# Antibody substitutions at the interface with a GspE N-terminal domain protein

The target is the type II secretion system protein GspE N-terminal domain-containing protein from Marispirochaeta.

Target sequence: MKKKRVPIGKFLVARGLLSVEEERAVAEEQKNLDEDDYEAFGRIAVRKGFITAEAVKEAMKERSRLEKNA

Starting antibody Fv, numbered sequentially along each chain: VH: EVQLQQSGPGLVKPSQTLSLTCAISGDSVSSSNIIWNWIRQSPSRGLEWLGRTISRSSWSNDYAVSVKSRITINPDTSKNQFSLQLNSVTPEDTAVYYCARRVVTLSPSSGPYGLDVWGQGTMVTVSS VL: QAVVTQPASVSGSPGQSITISCTGTSSDVATLLFVSWYQQHPGKAPKLIIYEVSKRPSGISYRFSGSKSGNTASLTISGLQAEDEANYYCSSDYPLPSFGGGTKVTVL

This is the structural model for those sequences.
Amino acid sequence: MKKKRVPIGKFLVARGLLSVEEERAVAEEQKNLDEDDYEAFGRIAVRKGFITAEAVKEAMKERSRLEKNA
Amino acid sequence: EVQLQQSGPGLVKPSQTLSLTCAISGDSVSSSNIIWNWIRQSPSRGLEWLGRTISRSSWSNDYAVSVKSRITINPDTSKNQFSLQLNSVTPEDTAVYYCARRVVTLSPSSGPYGLDVWGQGTMVTVSS
Amino acid sequence: QAVVTQPASVSGSPGQSITISCTGTSSDVATLLFVSWYQQHPGKAPKLIIYEVSKRPSGISYRFSGSKSGNTASLTISGLQAEDEANYYCSSDYPLPSFGGGTKVTVL
């Protein structure tokens, strides 16, 4: 069973790697995508220039590690 | 060893701008894995986070809602410091002001620290 | 308003264990994701004693431990000593950094 996971956008905000306004902008764009054009939160954030792909990848690893140790 | 040294006037008149500076030694204000913060403390409100600046792809600032319309935090890379400006002060802005750093690492093994280095504090009184 | 709340005071006798609570005012899962605790003696800057809920910075006594359960984080001080008498603050990093109201610890 999957445990409830912290959404990556909130995780990035809590880490100080995204501002609240940047997280909102990415979330809004993701919500407006057609299903055929779906794009993950992290990819949108990188494409918008808010964060690097490396930082997103490392944050996702950290989030997974913290979930295992909870 | 990282040290934060604060400077600025301790008395400011109402309606004027409070200006403080935090000089950094042992680290760089432009380090992309460090967040630079201002916090204040008064008997009535306790510890209150005011805002932060961080160098990522460009400089990014976040401010507490309570002061967002009046606050500016500016890095100065040539002097290796960052400043606080709080406009239009009132006696309710009387407090001890602190600068502090937070390390934000991307390594899975070292997680984020809290505010691990603090300046010495500056008592600022807003009074005629 | 406040993102996290703390009791105003906690007291204990030397050698006892005490616990200070830090409760989220909302149930958002991110509120207590990265909880830190700070110790402050009168006239001094706050000192970080716990970060990431339960981790101790170098130089912090093993008598200080942190945990969380549900919507509450806890700081436990075991083997209470006179120098532990201070104010203790928890903090949340979501959505923006904020501190609890602080807890005065008195050693009887």

All structures and effects described here are computed, not measured in experiments.

## CDR-L3 and the target helix around Ala14

Design 1 makes the substitution light D93I in CDR-L3, where Asp93 rests against target Ala14. Predicted binding is weaker than for the starting design, which remains the running best. Ile93 still touches Ala14, so the added hydrophobic bulk finds no new partner. Elsewhere, heavy Lys68 gains a salt bridge to target Glu21 and heavy Arg56 stops packing on target Leu17. These shifts do not clearly explain the decline.

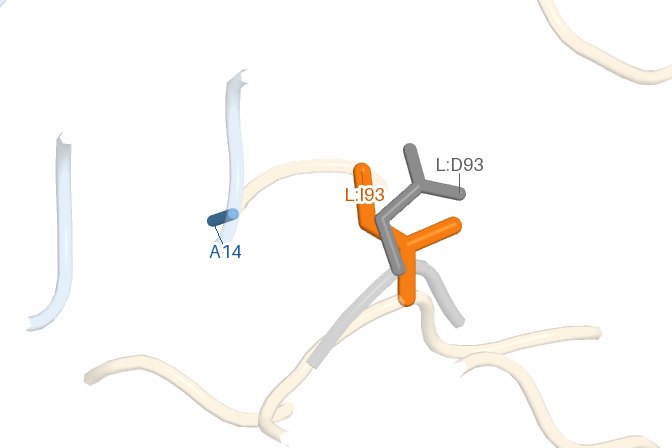
Light D93I beside target Ala14, with the old side chain in gray, the new one in orange and target residues in blue. In every panel, a dashed line is a polar contact in that particular model; the text follows the consensus of the predictions, so the two can differ.

Design 2 combines heavy G111K with light Y94P. Heavy Gly111 in CDR-H3 has no lasting contact, whereas light Tyr94 lies across target Lys10, Val13 and Ala14. Predicted affinity decreases sharply, and no reliable binding pose emerges. Losing a flexible glycine or introducing a rigid proline could each distort a loop, but their effects cannot be separated.

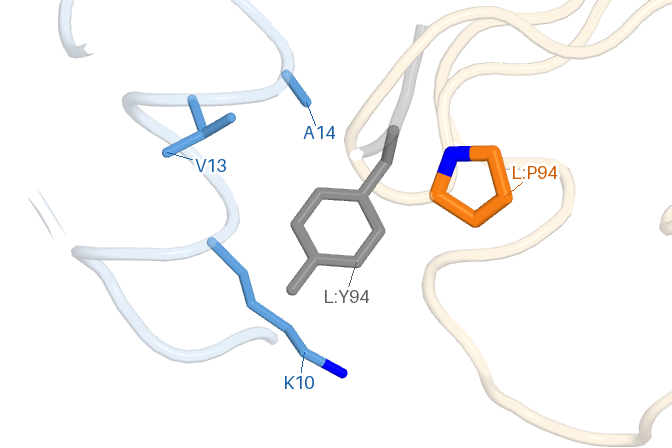
Light Y94P with target Lys10, Val13 and Ala14.

Design 3 pairs light L33Y with light D93R. Leu33 in CDR-L1 packs against target Val6 and Phe11, and Asp93 against target Ala14. The pair is predicted to impair binding severely, again leaving the pose uncertain. Tyrosine may crowd the hydrophobic patch, or arginine may be repelled by a helix that already carries Lys10 and Arg15.

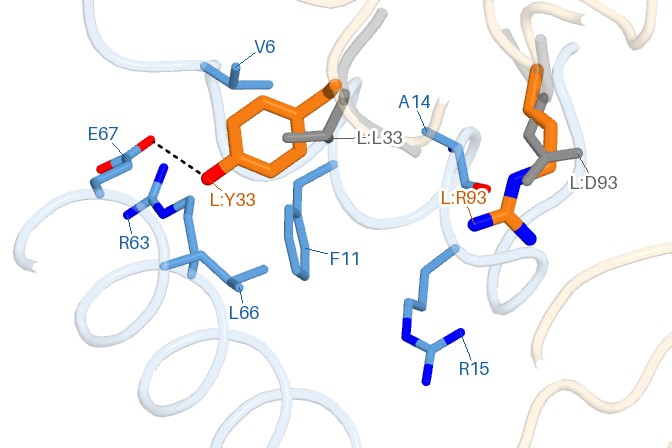
Light L33Y and D93R with target residues including Val6, Phe11, Ala14 and Arg15.

Design 4 tests light Y94V alone, replacing the ring that covers target Lys10, Val13 and Ala14. Predicted binding is essentially unchanged, and the substitution is not kept. Val94 retains Lys10 and Ala14, suggesting that a smaller hydrophobic group suffices. Heavy Arg52 gains hydrogen bonds to the backbone of target Val13 and Leu18, which may offset packing lost in CDR-H3 and CDR-L1.

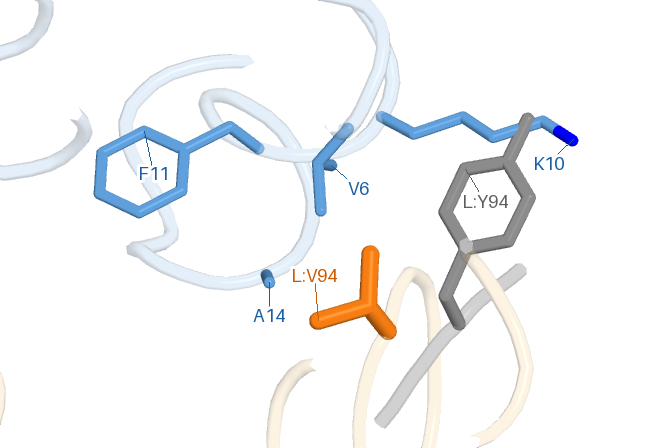
Light Y94V near target Val6, Lys10, Phe11 and Ala14, with the old binder laid onto the new pose.

Design 5 introduces heavy I35L and light L96F. Heavy Ile35 in CDR-H1 sits against target Gly16, and light Leu96 against target Val20. This design comes out behind in the prediction. Phe96 reaches both Val13 and Val20, and the heavy Arg52 hydrogen bonds appear again, but Leu35 only grazes Gly16. Heavy Arg56 loses its bond to Gly16, and both it and heavy Val104 leave Leu17. A poorer fit on this target loop may outweigh the gains.

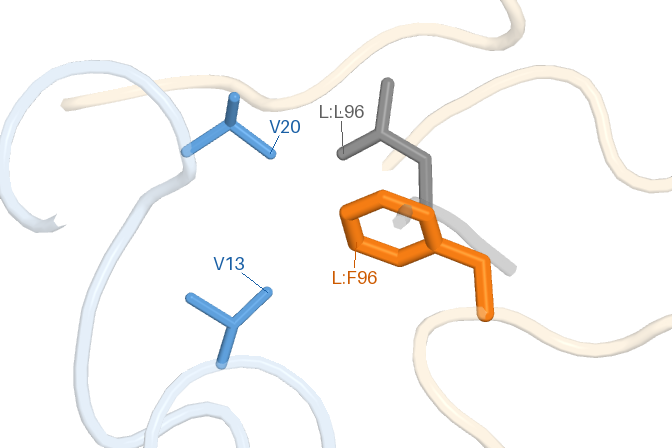
Light L96F with target Val13 and Val20.

## CDR-L1 and the heavy-chain loops

Design 6 carries light L32I, at a CDR-L1 position with no persistent target contact. The substitution is predicted to boost binding, and this design becomes the running best. Ile32 also stays off the target. Heavy Arg52 bonds to the backbone of target Val13 and Leu18, and heavy Asp62 to that of Val20. Among the contacts lost is the salt bridge from light Asp28 to target Lys10. The effect is probably indirect, with the β-branched side chain altering the loop and how the antibody sits.

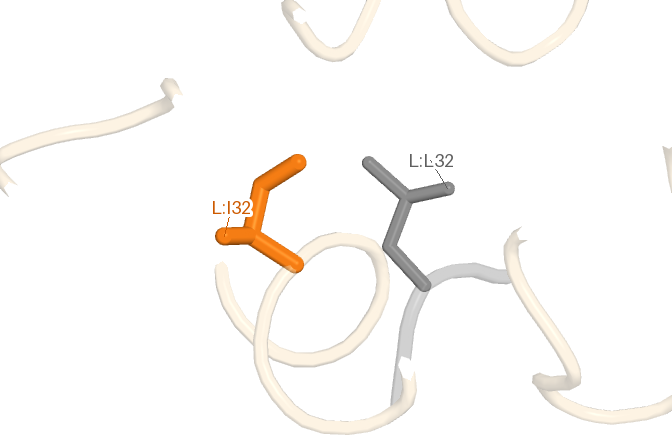
Light L32I, with no target residue close enough to be drawn.

Design 7 adds heavy S107G in CDR-H3 and light V35I in CDR-L1, where neither original residue steadily touches the target. Predicted affinity increases, and both substitutions enter the running best. Gly107 only brushes target Glu62 and Arg65, Ile35 makes no contact, and heavy Leu106 loses target Ala55. The contacts do not account for the gain. Greater loop freedom or better internal packing could contribute.

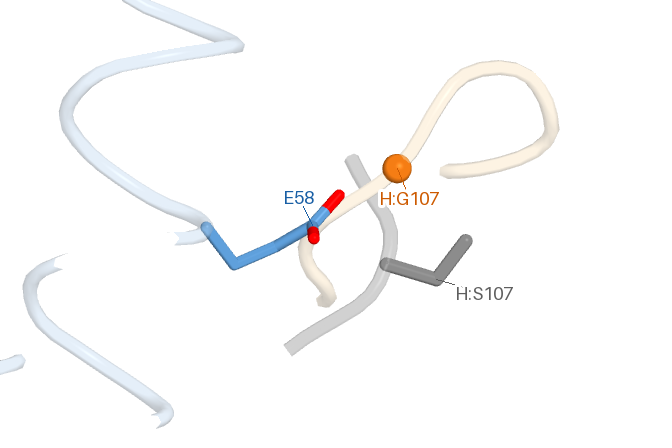
Heavy S107G near target Glu58.

Design 8 combines heavy R52L and heavy V104Y. Arg52 in CDR-H2 hydrogen-bonds to the backbone of target Val13 and Leu18, while Val104 in CDR-H3 packs on target Arg15. The combination is predicted to diminish binding and is dropped. Tyr104 contacts Arg15 and Leu17 and hydrogen-bonds to Glu62, but Leu52 no longer engages the target. A leucine side chain cannot donate hydrogen bonds, making their loss a plausible cause, although a cost from the tyrosine is not excluded.

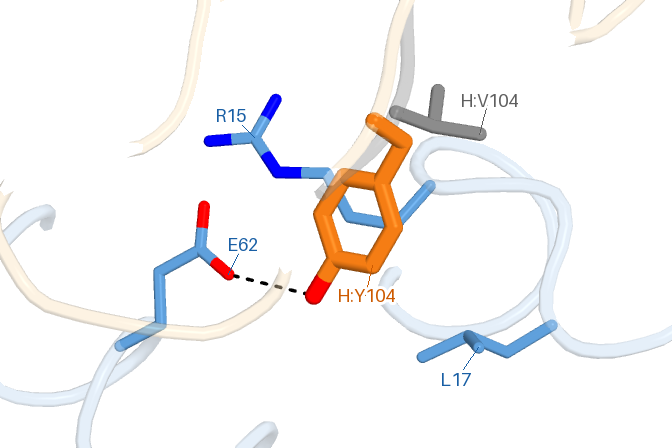
Heavy V104Y with target Arg15, Leu17 and Glu62.

Design 9 makes heavy S55Y in CDR-H2, where the serine has no stable contact. It finishes level with the running best in the prediction and is not adopted. Neighboring Arg56 gains a bond to the backbone of target Gly16, but the tyrosine finds no partner, probably because it lies outside the binding surface.

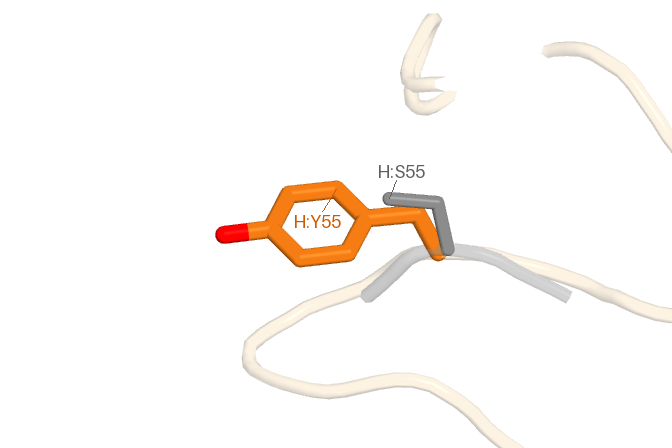
Heavy S55Y, with no target residue within drawing range.

Design 10 changes another noncontacting residue through light T31I in CDR-L1. Predicted affinity stays about the same, so the running best stands. Ile31 remains clear of the target, and heavy Arg56 loses a bond to the backbone of target Leu17 at no evident cost. Added hydrophobicity appears to offer little without a surface to bury it against.

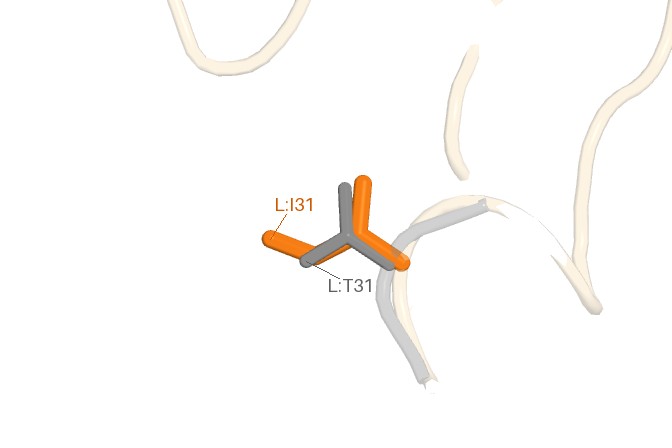
Light T31I, with no target residue near enough to show.

Design 11 repeats light T31I together with light V29G. Thr31 is away from the target, and Val29 only skims target Arg5. Predicted binding again holds steady, and neither substitution is retained. Neither new residue makes a lasting contact, which suggests that the slight touch on Arg5 contributes little.

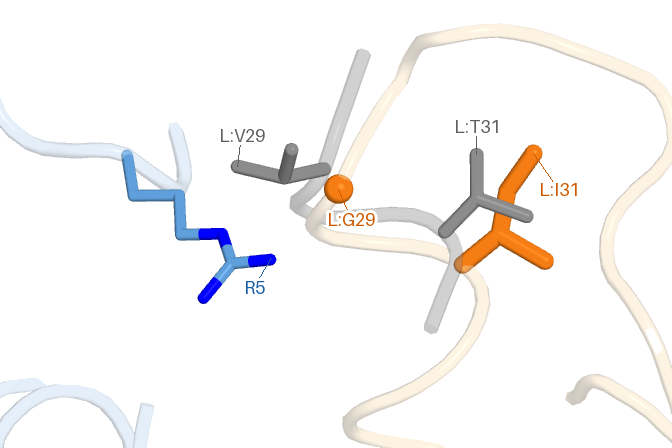
Light V29G and T31I near target Arg5.

## The target loop around Leu17 and its flanking surfaces

Design 12 pairs heavy R56G with heavy Y113L. Arg56 in CDR-H2 bonds to the backbone of target Leu17 and Phe50, packs on Leu17 and forms a salt bridge with Glu22. Tyr113 in CDR-H3 rests on target Arg15. Predicted binding is about equal to that of the running best, which stays in place. Gly56 loses all the arginine's contacts, while Leu113 keeps Arg15 and heavy Val104 moves from Arg15 to Leu17. That repacking may compensate, or the arginine may contribute less than its contacts suggest.

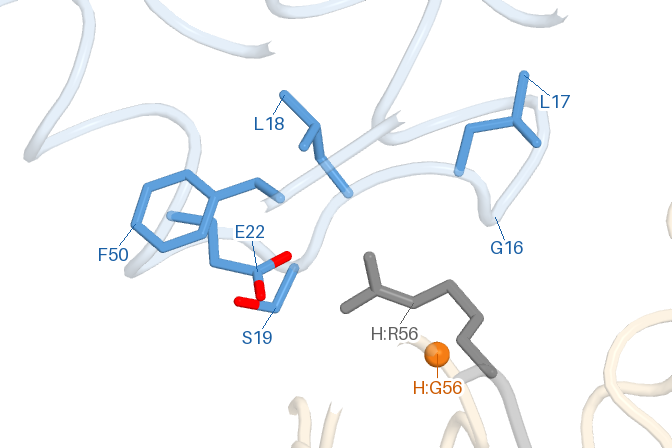
Heavy R56G with the target stretch from Gly16 to Ser19, plus Glu22 and Phe50.

Design 13 combines heavy R56V with light P95W. Arg56 engages target Leu17, Phe50 and Glu22, and light Pro95 in CDR-L3 touches target Val13. The design falls behind in the prediction and is set aside. Val56 keeps only the packing on Leu17. Trp95 spreads over target Lys10, Val13, Val20 and Glu23, while light Leu96 loses Val13. Since design 12 tolerates losing the arginine, that loss alone is an unlikely explanation. The tryptophan may disturb a loop shaped by proline, or valine may fit poorly.

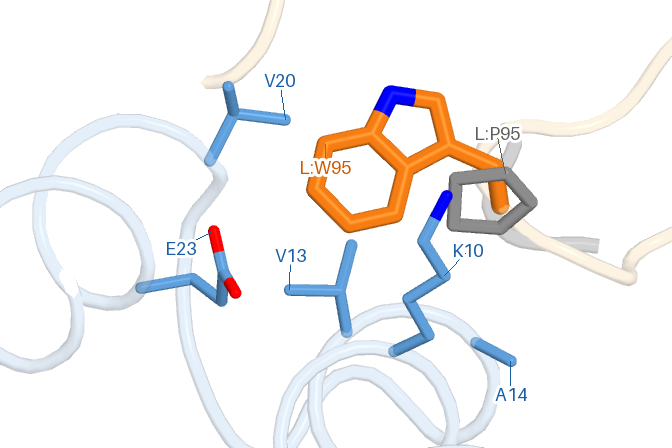
Light P95W with target Lys10, Val13, Ala14, Val20 and Glu23.

Design 14 tests light F34M in CDR-L1, where Phe34 covers target Val6, Phe11, Ala14 and Leu66. Predicted affinity is little changed, and phenylalanine is retained. Met34 keeps all these partners except Val6, and light Glu52 gains a salt bridge to target Arg65. The patch appears to accept a flexible hydrophobic side chain as readily as a ring.

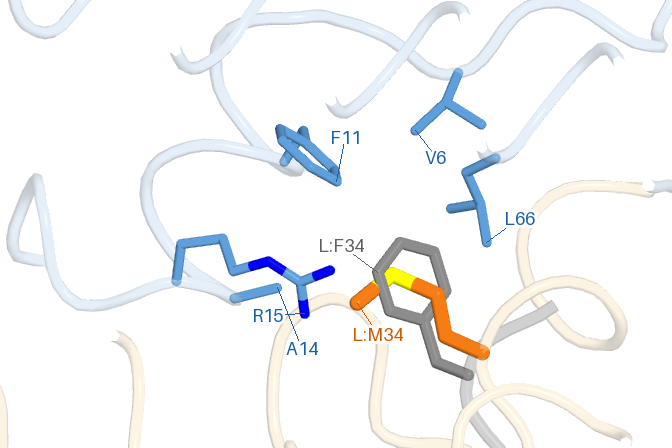
Light F34M with target Val6, Phe11, Ala14, Arg15 and Leu66.

Design 15 makes heavy T105N at a CDR-H3 position without a steady contact. The prediction shows no real difference, and the substitution is not carried forward. Asn105 also stays off the target. Heavy Ser60 gains a hydrogen bond to target Glu22 while heavy Arg56 releases Leu17, changes that may roughly cancel.

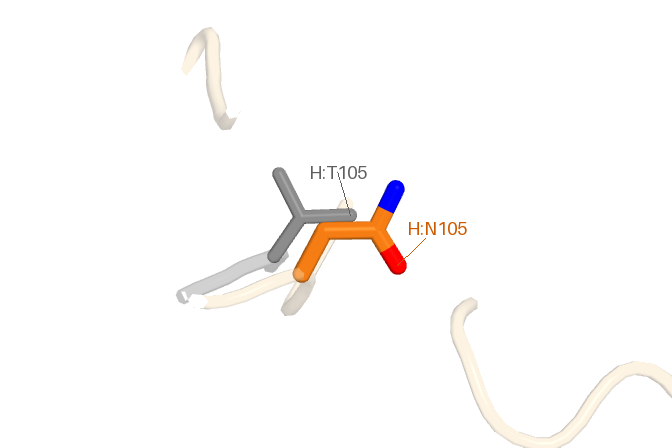
Heavy T105N, with no target residue close enough to appear.

## The heavy-chain loops around target Arg15 and Leu17

Design 16 introduces heavy R102S and heavy L106E in CDR-H3. Arg102 bonds to the backbone of target Ala14 but lies near the like-charged target Arg15. Leu106 packs on target Leu17, Glu58 and Ala59. The pair is predicted to improve binding, giving a new running best. Neither Ser102 nor Glu106 holds a steady contact. Heavy Val104 shifts from Arg15 to Leu17, and heavy Arg56 gains a backbone bond to Gly16 and packing on Leu18. Relief of repulsion near Arg15 is a plausible reason, but neither substitution is tested alone.

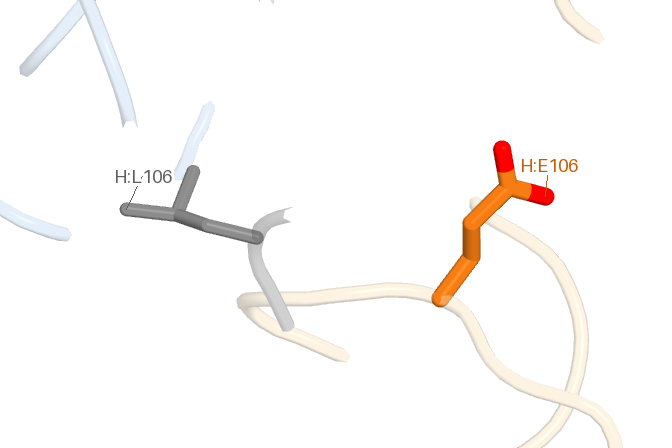
Heavy L106E, with the old binder laid onto the new pose and no target residue close enough to be drawn.

Design 17 combines heavy Y113D with light L33V. Heavy Tyr113 now packs on target Arg15 and Glu62 and hydrogen-bonds to the latter, while light Leu33 contacts target Leu66 and Ala70. Predicted binding is much weaker, and both substitutions are discarded. Asp113 loses contact, Val33 only grazes Val6 and Leu66, and light Phe34 and Glu52 each lose a packing partner. Leucine is tolerated at heavy 113 in design 12, so lost nonpolar bulk or a negative charge near Glu62 may matter more than the ring itself. The shorter valine may add to the cost.

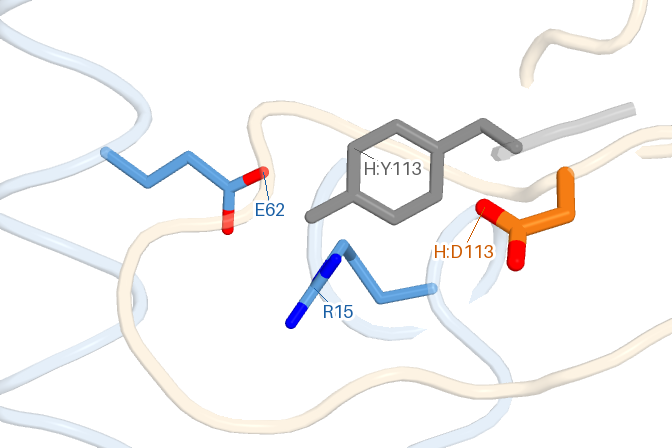
Heavy Y113D with target Arg15 and Glu62.

Design 18 pairs heavy R56F with light Y94Q. Arg56 bonds to the backbone of target Gly16, packs on Leu17 and Leu18 and forms a salt bridge with Glu22. Tyr94 lies against target Val6 and Lys10. The design comes out far behind in the prediction and is not kept. Phe56 packs on target Leu17, Ile51 and Ala55 without the polar bonds, and Gln94 loses contact. Glycine at heavy 56 and valine at light 94 are tolerated in earlier designs, so the ring may shift the pose, or glutamine may be too polar for its site.

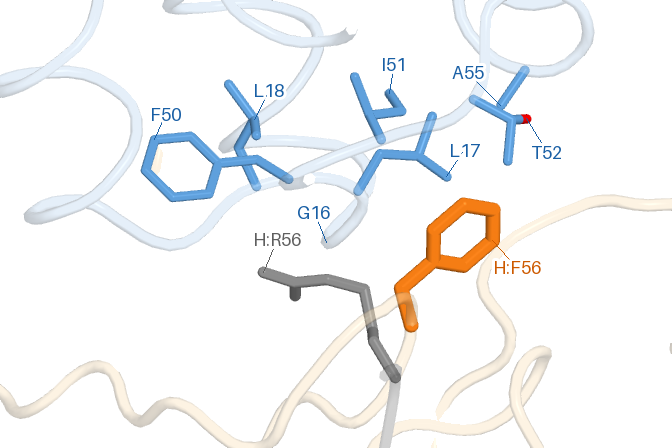
Heavy R56F with target residues including Gly16, Leu17, Leu18, Ile51 and Ala55.

## What the target wants from a binder

The best design overall is design 16, which carries heavy R102S, L106E and S107G with light L32I and V35I. Its predicted binding is much stronger than that of the starting design, and its interface is modelled with confidence.

Final sequence: VH: EVQLQQSGPGLVKPSQTLSLTCAISGDSVSSSNIIWNWIRQSPSRGLEWLGRTISRSSWSNDYAVSVKSRITINPDTSKNQFSLQLNSVTPEDTAVYYCARSVVTEGPSSGPYGLDVWGQGTMVTVSS VL: QAVVTQPASVSGSPGQSITISCTGTSSDVATILFISWYQQHPGKAPKLIIYEVSKRPSGISYRFSGSKSGNTASLTISGLQAEDEANYYCSSDYPLPSFGGGTKVTVL

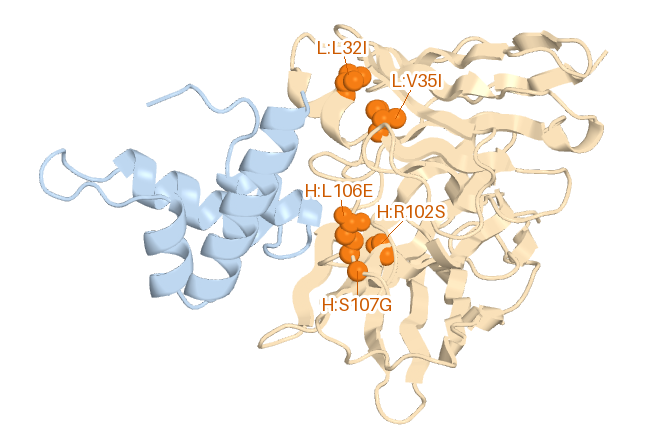
The whole final complex, with the target in pale blue, the binder in pale orange and side chains that differ from the start as orange spheres.

The predictions favor hydrophobic cover over target Val6, Phe11, Ala14 and Leu66, supplied by phenylalanine or methionine at light 34 beside light Leu33. In CDR-L3, light 94 accepts tyrosine or valine, Pro95 and Leu96 meet target Val13 and Val20, and light 93 does better as aspartate than isoleucine.

Along the target stretch from Val13 to Val20, the favored design bonds to the backbone through heavy Arg52, Arg56 and Asp62, with heavy Val104 packing on Leu17. Arg56 also pairs with target Glu22 but appears replaceable by glycine in at least one setting. Around target Arg15, the predictions favor a bulky neutral residue at heavy 113, a salt bridge from light Glu52 and, probably, no competing positive charge at heavy 102.

Changes to avoid, on evidence mostly from paired substitutions, are removing heavy Arg52, enlarging light 95 or 96, moving away from leucine at light 33, placing proline or glutamine at light 94, and putting phenylalanine at heavy 56 or aspartate at heavy 113. More contacts at one position do not ensure stronger predicted binding. All five retained residues have little or no direct contact, suggesting that loop shape and charge balance matter alongside the side chains that touch the target.